# Tuning a nanobody against a bacterial short subunit dehydrogenase

Target sequence: MAKTIFITGATSGFGKLWTEALLQRGYNVVATSRKANAFTALSEKYGDQLLPLQLDITDREAVFAAVNKASEHFGQLDVVINNAGYGVFGAVEEIG

Starting nanobody, numbered sequentially along the chain: QVQLVESGGGSVQAGGSLRLSCAASGKISSDAILGWFRQAPGKEREGVAALVVLTGTTYYADSVKGRFTVSLDNAKNTVYLQMNSLKPEDTALYYCAALDLGPRRDGVNYPVDYWGQGTQVTVSA

Predicted structure:
Amino acid sequence: MAKTIFITGATSGFGKLWTEALLQRGYNVVATSRKANAFTALSEKYGDQLLPLQLDITDREAVFAAVNKASEHFGQLDVVINNAGYGVFGAVEEIG
Amino acid sequence: QVQLVESGGGSVQAGGSLRLSCAASGKISSDAILGWFRQAPGKEREGVAALVVLTGTTYYADSVKGRFTVSLDNAKNTVYLQMNSLKPEDTALYYCAALDLGPRRDGVNYPVDYWGQGTQVTVSA
Repeated sequence: MAKTIFITGATSGFGKLWTEALLQRGYNVVATSRKANAFTALSEKYGDQLLPLQLDITDREAVFAAVNKASEHFGQLDVVINNAGYGVFGAVEEIG
Repeated sequence: QVQLVESGGGSVQAGGSLRLSCAASGKISSDAILGWFRQAPGKEREGVAALVVLTGTTYYADSVKGRFTVSLDNAKNTVYLQMNSLKPEDTALYYCAALDLGPRRDGVNYPVDYWGQGTQVTVSA
């Protein structure tokens, strides 16, 4: 079963580069951005492999809801990449 | 485990050039993306340049396009950042980073990032 990667700030810095690289490797990707419609082109190309979410990471309740939605959508959530917190490629956390 | 060590930082006057090096202690995976990032005082860390190892494709921040060049020497396991036409605004702590997309030889099948400790670049007016 393909692993599911949750990445925050996927349009910040090189976030789209990271997002597409993960999709090309066969991961399921939940990509978040404060910007609506930030992932239209990637969604057209990768279809059901990508779940785009609009998210303000400073809103704790919204973050919990987004993580929950991601897990329900793909049936698992394996890795969190916190790109938004650093404005660049950020911390990678395994979720056991 | 891959360790990344930056070198080549220093002080230079505006208009000058520096070449940063990032030596990797382990083999750089063909599935990796290599990057240079920088952080100026009081600012968030930002991506400067990236290179996809498999394809050789390069990406640059708009603020450095045409001035900076990222490259990889596979034989030396070293990534470089050539910085030309330097400006005071380029003053920052520069980091080398690698995103290993996986799978890894140790059985880990998920992406992992590695970061260097950084090298200082200071550009005087």

The site on this dehydrogenase centers on a greasy patch: Phe14, helix residues Leu17, Trp18, Ala21 and Leu22, and strand residues Ile5 and Val79. The target's Lys3, Arg25 and Tyr27 offer polar partners. All three nanobody CDRs reach this surface, as does framework Phe37.

Every structure and outcome here is computed, and nothing has been measured. Each trial changes the template, meaning the best nanobody so far, and only a variant that outscores it replaces it.

## Trial 1: A98G/L99I/P111I

What happens when CDR3 trades an alanine for glycine, and a leucine and a proline for isoleucines?

Result: Predicted affinity falls, and the variant cannot be placed reliably. In the template, Leu99 rests on the target's Trp18 and Pro111 against its Ile5, Leu22 and Tyr27, while Ala98 has no lasting contact. Losing proline and adding glycine may loosen the loop.

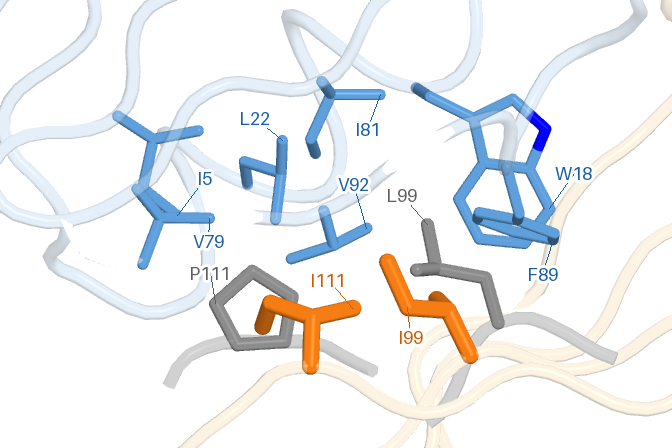
P111I and L99I near the target's Ile5, Trp18 and Leu22, with old side chains gray, new ones orange and target residues blue. Here and below, any dashes link polar atoms that lie close in one sampled model; the text counts only contacts that most of the models share.

## Trial 2: G102N/D113E

How does CDR3 fare with an added amide and a longer acid?

Result: Computed binding goes up, and this becomes the template. Asp113 only grazed the target's Phe89, whereas Glu113, one carbon longer, hydrogen-bonds to its Trp18. Position 102 swaps a backbone bond to the target's Arg25 for a faint touch on Tyr27. The glutamate's reach is a plausible cause, though neither change is tested alone.

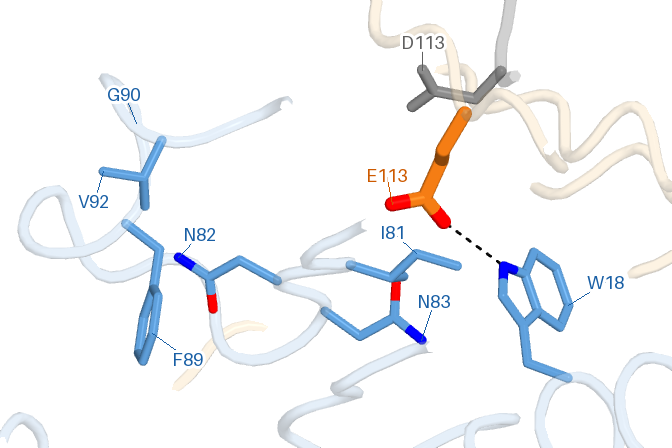
D113E beside the target's Trp18 and Phe89.

## Trial 3: Y59I/L99F

What if CDR2 gives up an aromatic ring and CDR3 gains one?

Result: The variant comes out far behind in the prediction, with no dependable pose. Tyr59 lay against the target's Leu17, and Leu99 against its Trp18. Both replacements are hydrophobic, so shape may matter as much as greasiness.

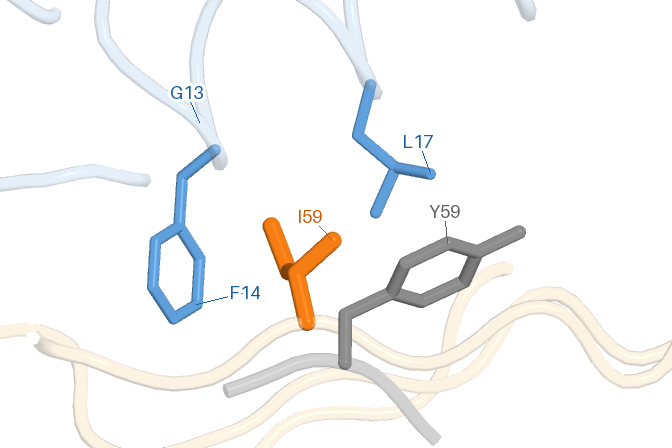
Y59I near the target's Phe14 and Leu17.

## Trial 4: D31V/I33V/Y59F

How do two valines in CDR1 and a phenylalanine in CDR2 perform?

Result: Predicted affinity falls sharply, and the binding position becomes uncertain. Valine cannot keep Asp31's salt bridge to the target's Arg25, and it offers less surface than Ile33 to the target's Leu17 and Trp18. Position 59, beside that same leucine, loses its hydroxyl. Any of these could contribute.

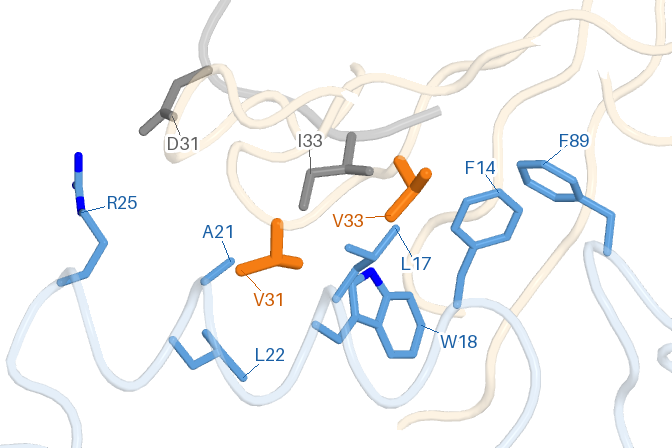
I33V and D31V facing the target's Leu17, Trp18 and Arg25.

## Trial 5: Y59K/E113I

What follows from adding a charge in CDR2 and removing one in CDR3?

Result: The predicted effect is negative. Position 59 shifts from the target's Leu17 to Phe14, and Ile113 touches its Trp18 but cannot hydrogen-bond to it. Framework Glu44 gains a bond to the target's Tyr86, apparently too little to compensate.

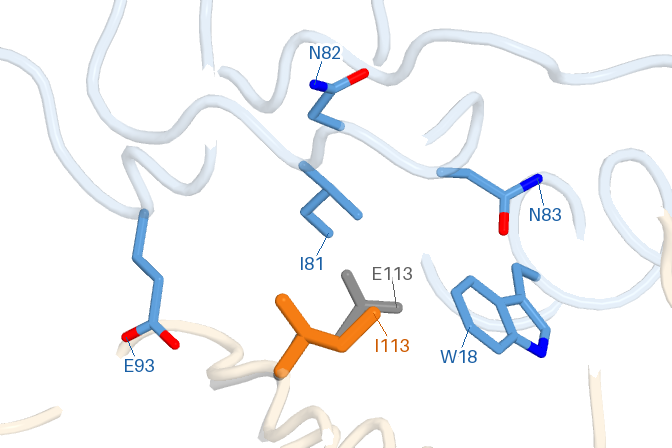
E113I beside the target's Trp18 and Ile81.

## Trial 6: I33L/P103A

Does it matter if a CDR1 side chain moves its branch and CDR3 loses a proline?

Result: The variant scores above the template in the prediction and replaces it. Leu33 meets the target's Leu17 and Trp18 just as isoleucine did, and position 103 has no stable contact either way. Elsewhere, Asn102 now hydrogen-bonds to the target's Tyr27 and Pro111 reaches its Val79, suggesting that CDR3 settles more snugly.

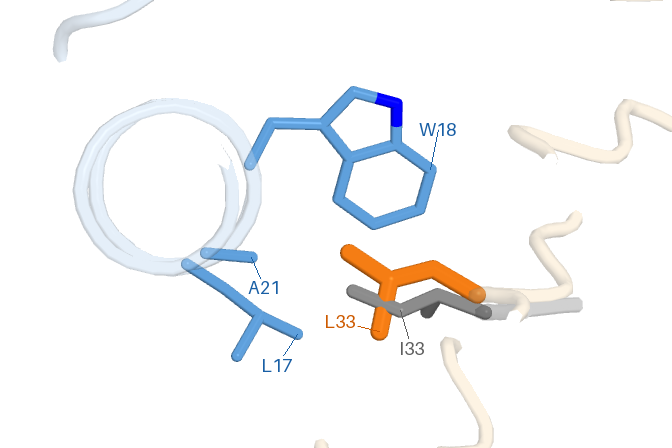
I33L against the target's Leu17, Trp18 and Ala21.

## Trial 7: N102G/Y110G

What do two glycines do to CDR3?

Result: Computed binding goes down steeply, and no convincing pose emerges. The changes remove the side chains of Asn102, bonded to the target's Tyr27, and Tyr110, which lay along its Lys3 and hydrogen-bonded to it. The loop probably also becomes more flexible.

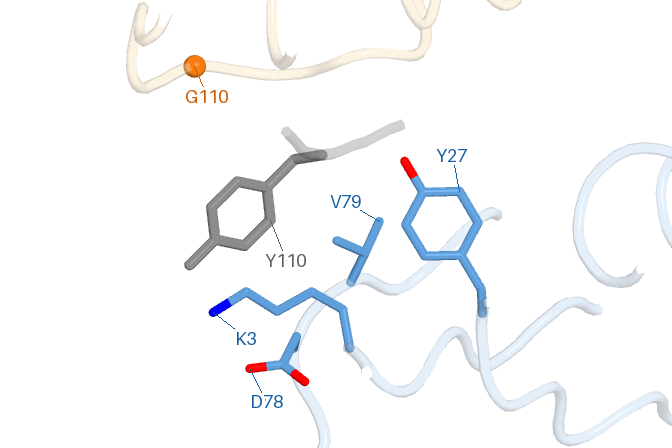
Y110G near the target's Lys3 and Val79, with the variant laid onto the template's pose.

## Trial 8: L33F/Y110K

How does a ring in CDR1 combine with a lysine in CDR3?

Result: This pair scores far below the template in the prediction, and its placement is unresolved. Phenylalanine may crowd the spot where Leu33 met the target's Leu17 and Trp18. Lysine puts a positive charge where Tyr110 bonded to the target's Lys3, inviting repulsion.

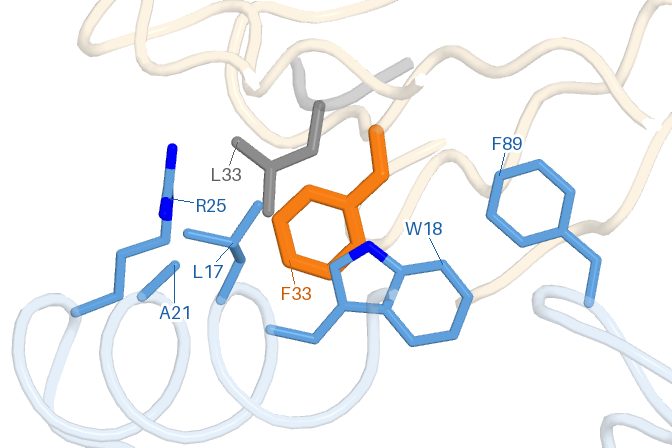
L33F near the target's Leu17, Trp18 and Ala21.

## Trial 9: Y59W/L99M

What about a larger ring in CDR2 and a flexible chain in CDR3?

Result: The predicted effect is strongly negative, with no trustworthy pose to inspect. Tryptophan enlarges the nanobody's contact with the target's Leu17. Methionine replaces Leu99, which now spans the target's Trp18 and Leu22, and may fill that space less firmly.

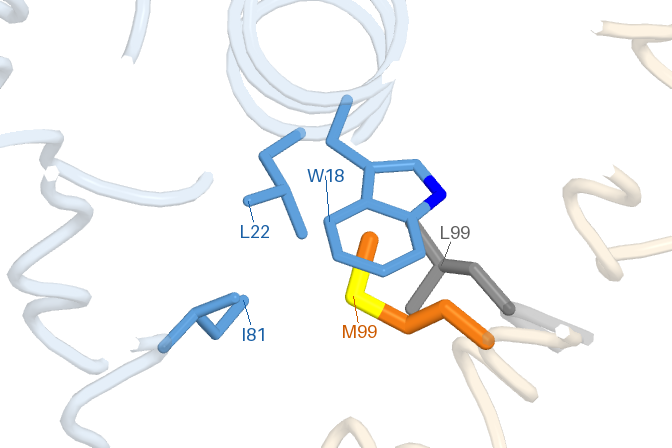
L99M near the target's Trp18, Leu22 and Ile81.

## Trial 10: L99D/N102W/V108R

How does CDR3 respond to two charges and a tryptophan?

Result: Predicted affinity falls a long way, and the model finds no settled pose. Aspartate puts a charge where Leu99 met the target's Trp18 and Leu22, which is probably costly. Tryptophan replaces Asn102, partner of the target's Tyr27, and arginine replaces Val108, which brushed its like-charged Lys3.

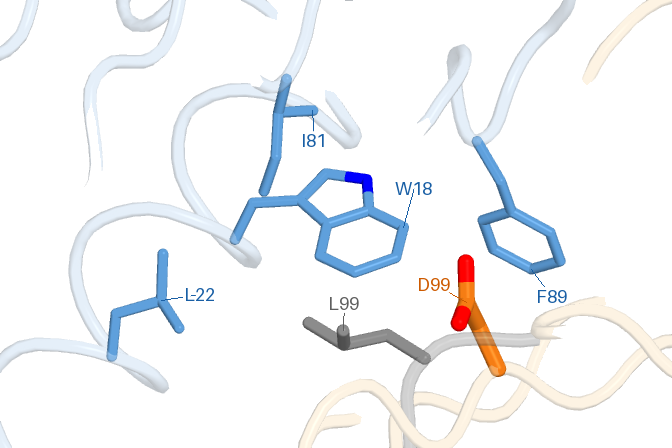
L99D near the target's Trp18, Leu22 and Ile81.

## Trial 11: L33E/A50D/N102I

What happens with acids in CDR1 and CDR2, plus an isoleucine in CDR3?

Result: Computed binding goes down heavily, leaving the pose in doubt. Leu33 and Ala50 together covered the target's Phe14, Leu17 and Trp18, which offer no positive partner for a buried acid. Isoleucine also lacks the amide with which Asn102 bonded to the target's Tyr27.

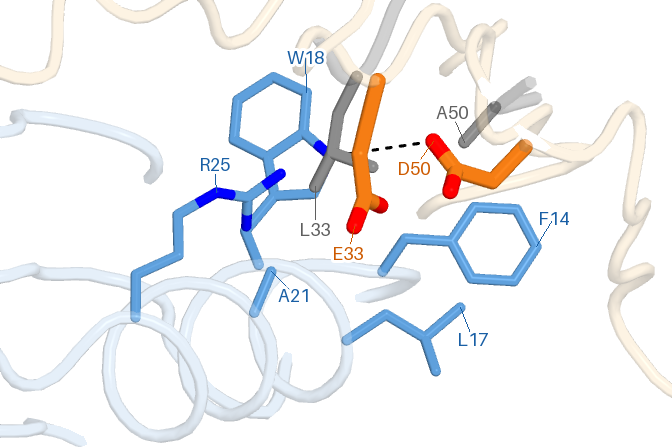
L33E and A50D facing the target's Phe14, Leu17 and Trp18.

## Trial 12: L33E/E113V

What if CDR1 gains a glutamate while CDR3 trades one for valine?

Result: The variant comes out behind in the prediction. Glu33 keeps the target's Trp18 but loses Leu17, and Val113 exchanges the hydrogen bond to Trp18 for nonpolar contact with it and Ile81. Nanobody Phe37 gains the target's Phe14, while Ala50 loses Trp18. As in trial 5, a greasy residue at 113 accompanies a decline, though never on its own.

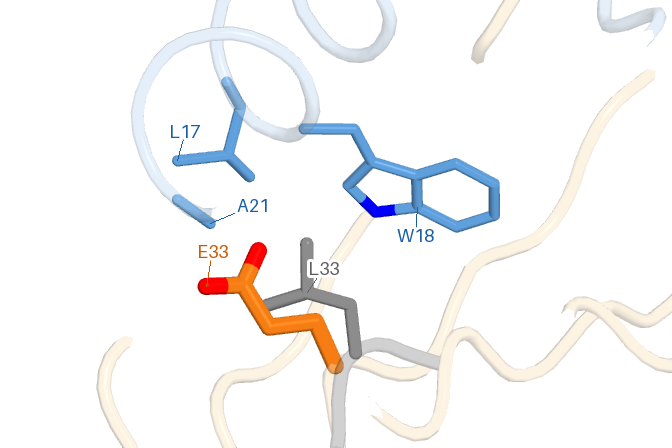
L33E beside the target's Leu17, Trp18 and Ala21.

## Trial 13: Y59F/Y110F

How much do the hydroxyls of these CDR2 and CDR3 tyrosines matter?

Result: Predicted affinity falls, and the nanobody shifts. Phe59 moves from the target's Leu17 to Glu20, Ala21 and Gln24, while Phe110 loses hold of its Lys3. Nanobody Leu33 slides from the target's Leu17 to Leu22, and Ala50 leaves its Phe14. One or both hydroxyls may help position this template.

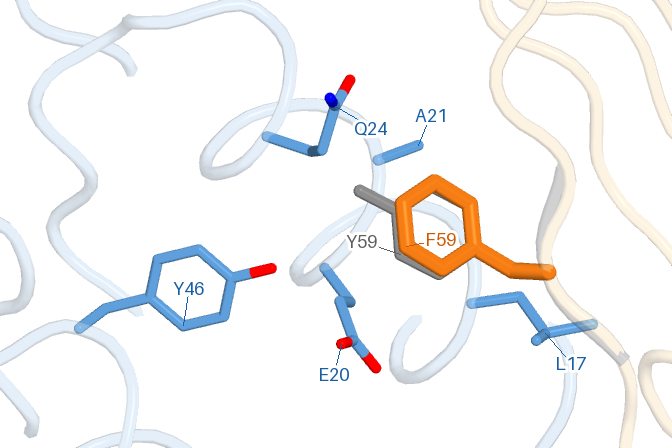
Y59F near the target's Leu17, Glu20, Ala21 and Gln24, with the old binder laid onto the new pose.

## Trial 14: Y59W/L99V/Y110F

How does a bigger CDR2 ring fare with two trimmed CDR3 side chains?

Result: The predicted effect is negative. Trp59 leaves the target's Leu17 for Gly13 and Phe14, Val99 keeps its Trp18 but trades Leu22 for Ile81, and Phe110 gives up its Lys3, only skimming Tyr27. Nanobody Phe37 and Ala50 both lose the target's Trp18, so despite gains elsewhere, that ring seems less well enclosed.

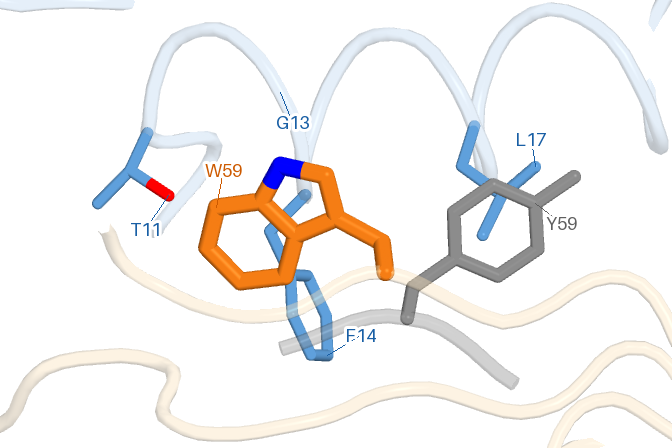
Y59W beside the target's Gly13, Phe14 and Leu17.

## Trial 15: Y59I/L99F/L101Y

What does a tyrosine in CDR3 add to the pair from trial 3?

Result: The design comes out far behind in the prediction and cannot be positioned with confidence. Besides altering the contacts at 59 and 99, it replaces Leu101, which nestled against the target's Ala21, Leu22 and Arg25. Two rings may be too bulky here, but the earlier pair fared badly without this tyrosine.

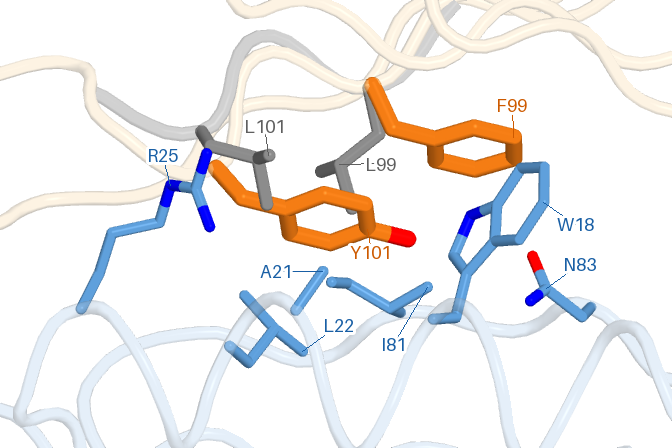
L101Y and L99F near the target's Trp18, Leu22 and Arg25, with the variant laid onto the template's pose.

## Trial 16: N102G/V108A/Y110G

What happens when trial 7's glycines are joined by a smaller residue at CDR3 position 108?

Result: Computed binding goes up, making this the template. Gly102 trades the bond to the target's Tyr27 for a backbone bond to Arg25, and Gly110 holds its Lys3 through the backbone. In the framework, Phe37 and Gly47 engage the target's Phe14, and Glu46 its Ser12.

Only V108A separates this from trial 7, so it makes the difference in this setting. Its contacts do not explain why, since both valine and alanine merely brush the target's Lys3.

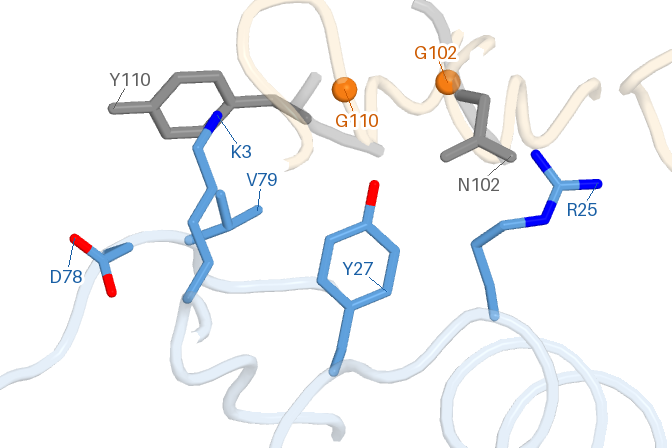
Y110G and N102G near the target's Lys3, Arg25 and Tyr27.

## Trial 17: A108G/E113D

What if two CDR3 residues each lose one carbon?

Result: Predicted affinity falls sharply, and no reliable pose remains. Aspartate may be too short to keep Glu113's bond to the target's Trp18, consistent with trial 2. Glycine at 108, near the target's Lys3, may also leave the loop too floppy.

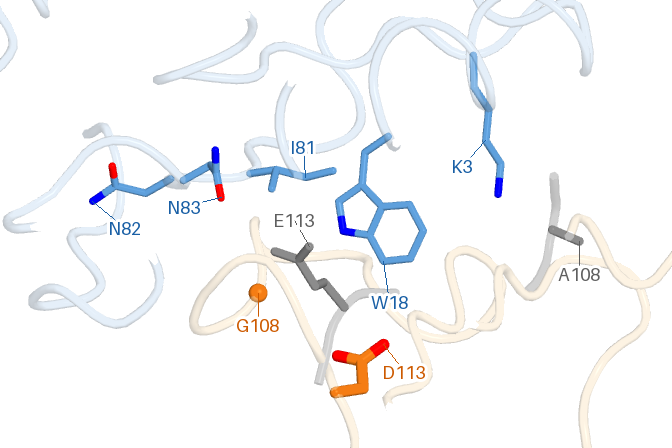
E113D and A108G near the target's Trp18 and Lys3.

## What this target wants

The best design is that of trial 16, carrying I33L/P103A/V108A/Y110G/D113E, with position 102 back at glycine. It scores far above the start in the prediction, and its modelled interface is moderately confident.

Its sequence: QVQLVESGGGSVQAGGSLRLSCAASGKISSDALLGWFRQAPGKEREGVAALVVLTGTTYYADSVKGRFTVSLDNAKNTVYLQMNSLKPEDTALYYCAALDLGARRDGANGPVEYWGQGTQVTVSA

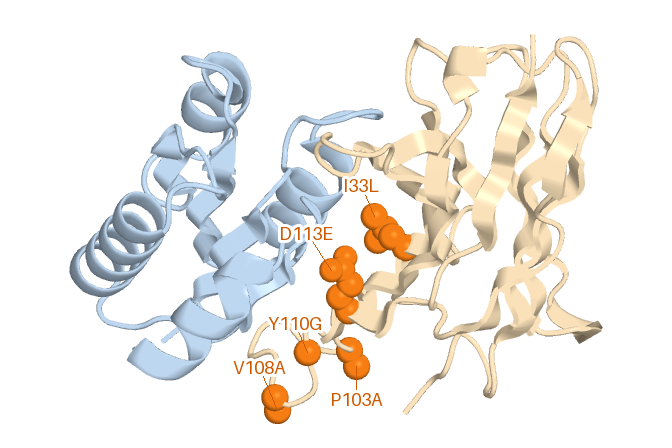
The whole final complex, with the target pale blue, the nanobody pale orange and side chains that differ from the start as orange spheres.

The predictions favor a closely fitted nonpolar cover for the target's Phe14, Leu17, Trp18 and Leu22, built from nanobody Leu33, Phe37, Ala50, Tyr59, Leu99 and Leu101. Pro111 extends it to the target's Ile5 and Val79, while framework Glu44 and Arg45 engage the target loop around Ala84.

Around that core, they favor Asp31 paired with the target's Arg25, and a glutamate at 113 long enough to bond to its Trp18. Glycines at 102 and 110 bond to the target's Arg25 and Lys3 through the backbone, a pairing favored only with alanine at 108.

The predictions argue against acids at 33, 50 or 99, bulky rings at 33, 99 or 101, and a shorter or greasy residue at 113. Every variant replacing Tyr59 or Leu99 also falls behind. Because changes always came in groups, these are best read as combinations to avoid rather than verdicts on single residues.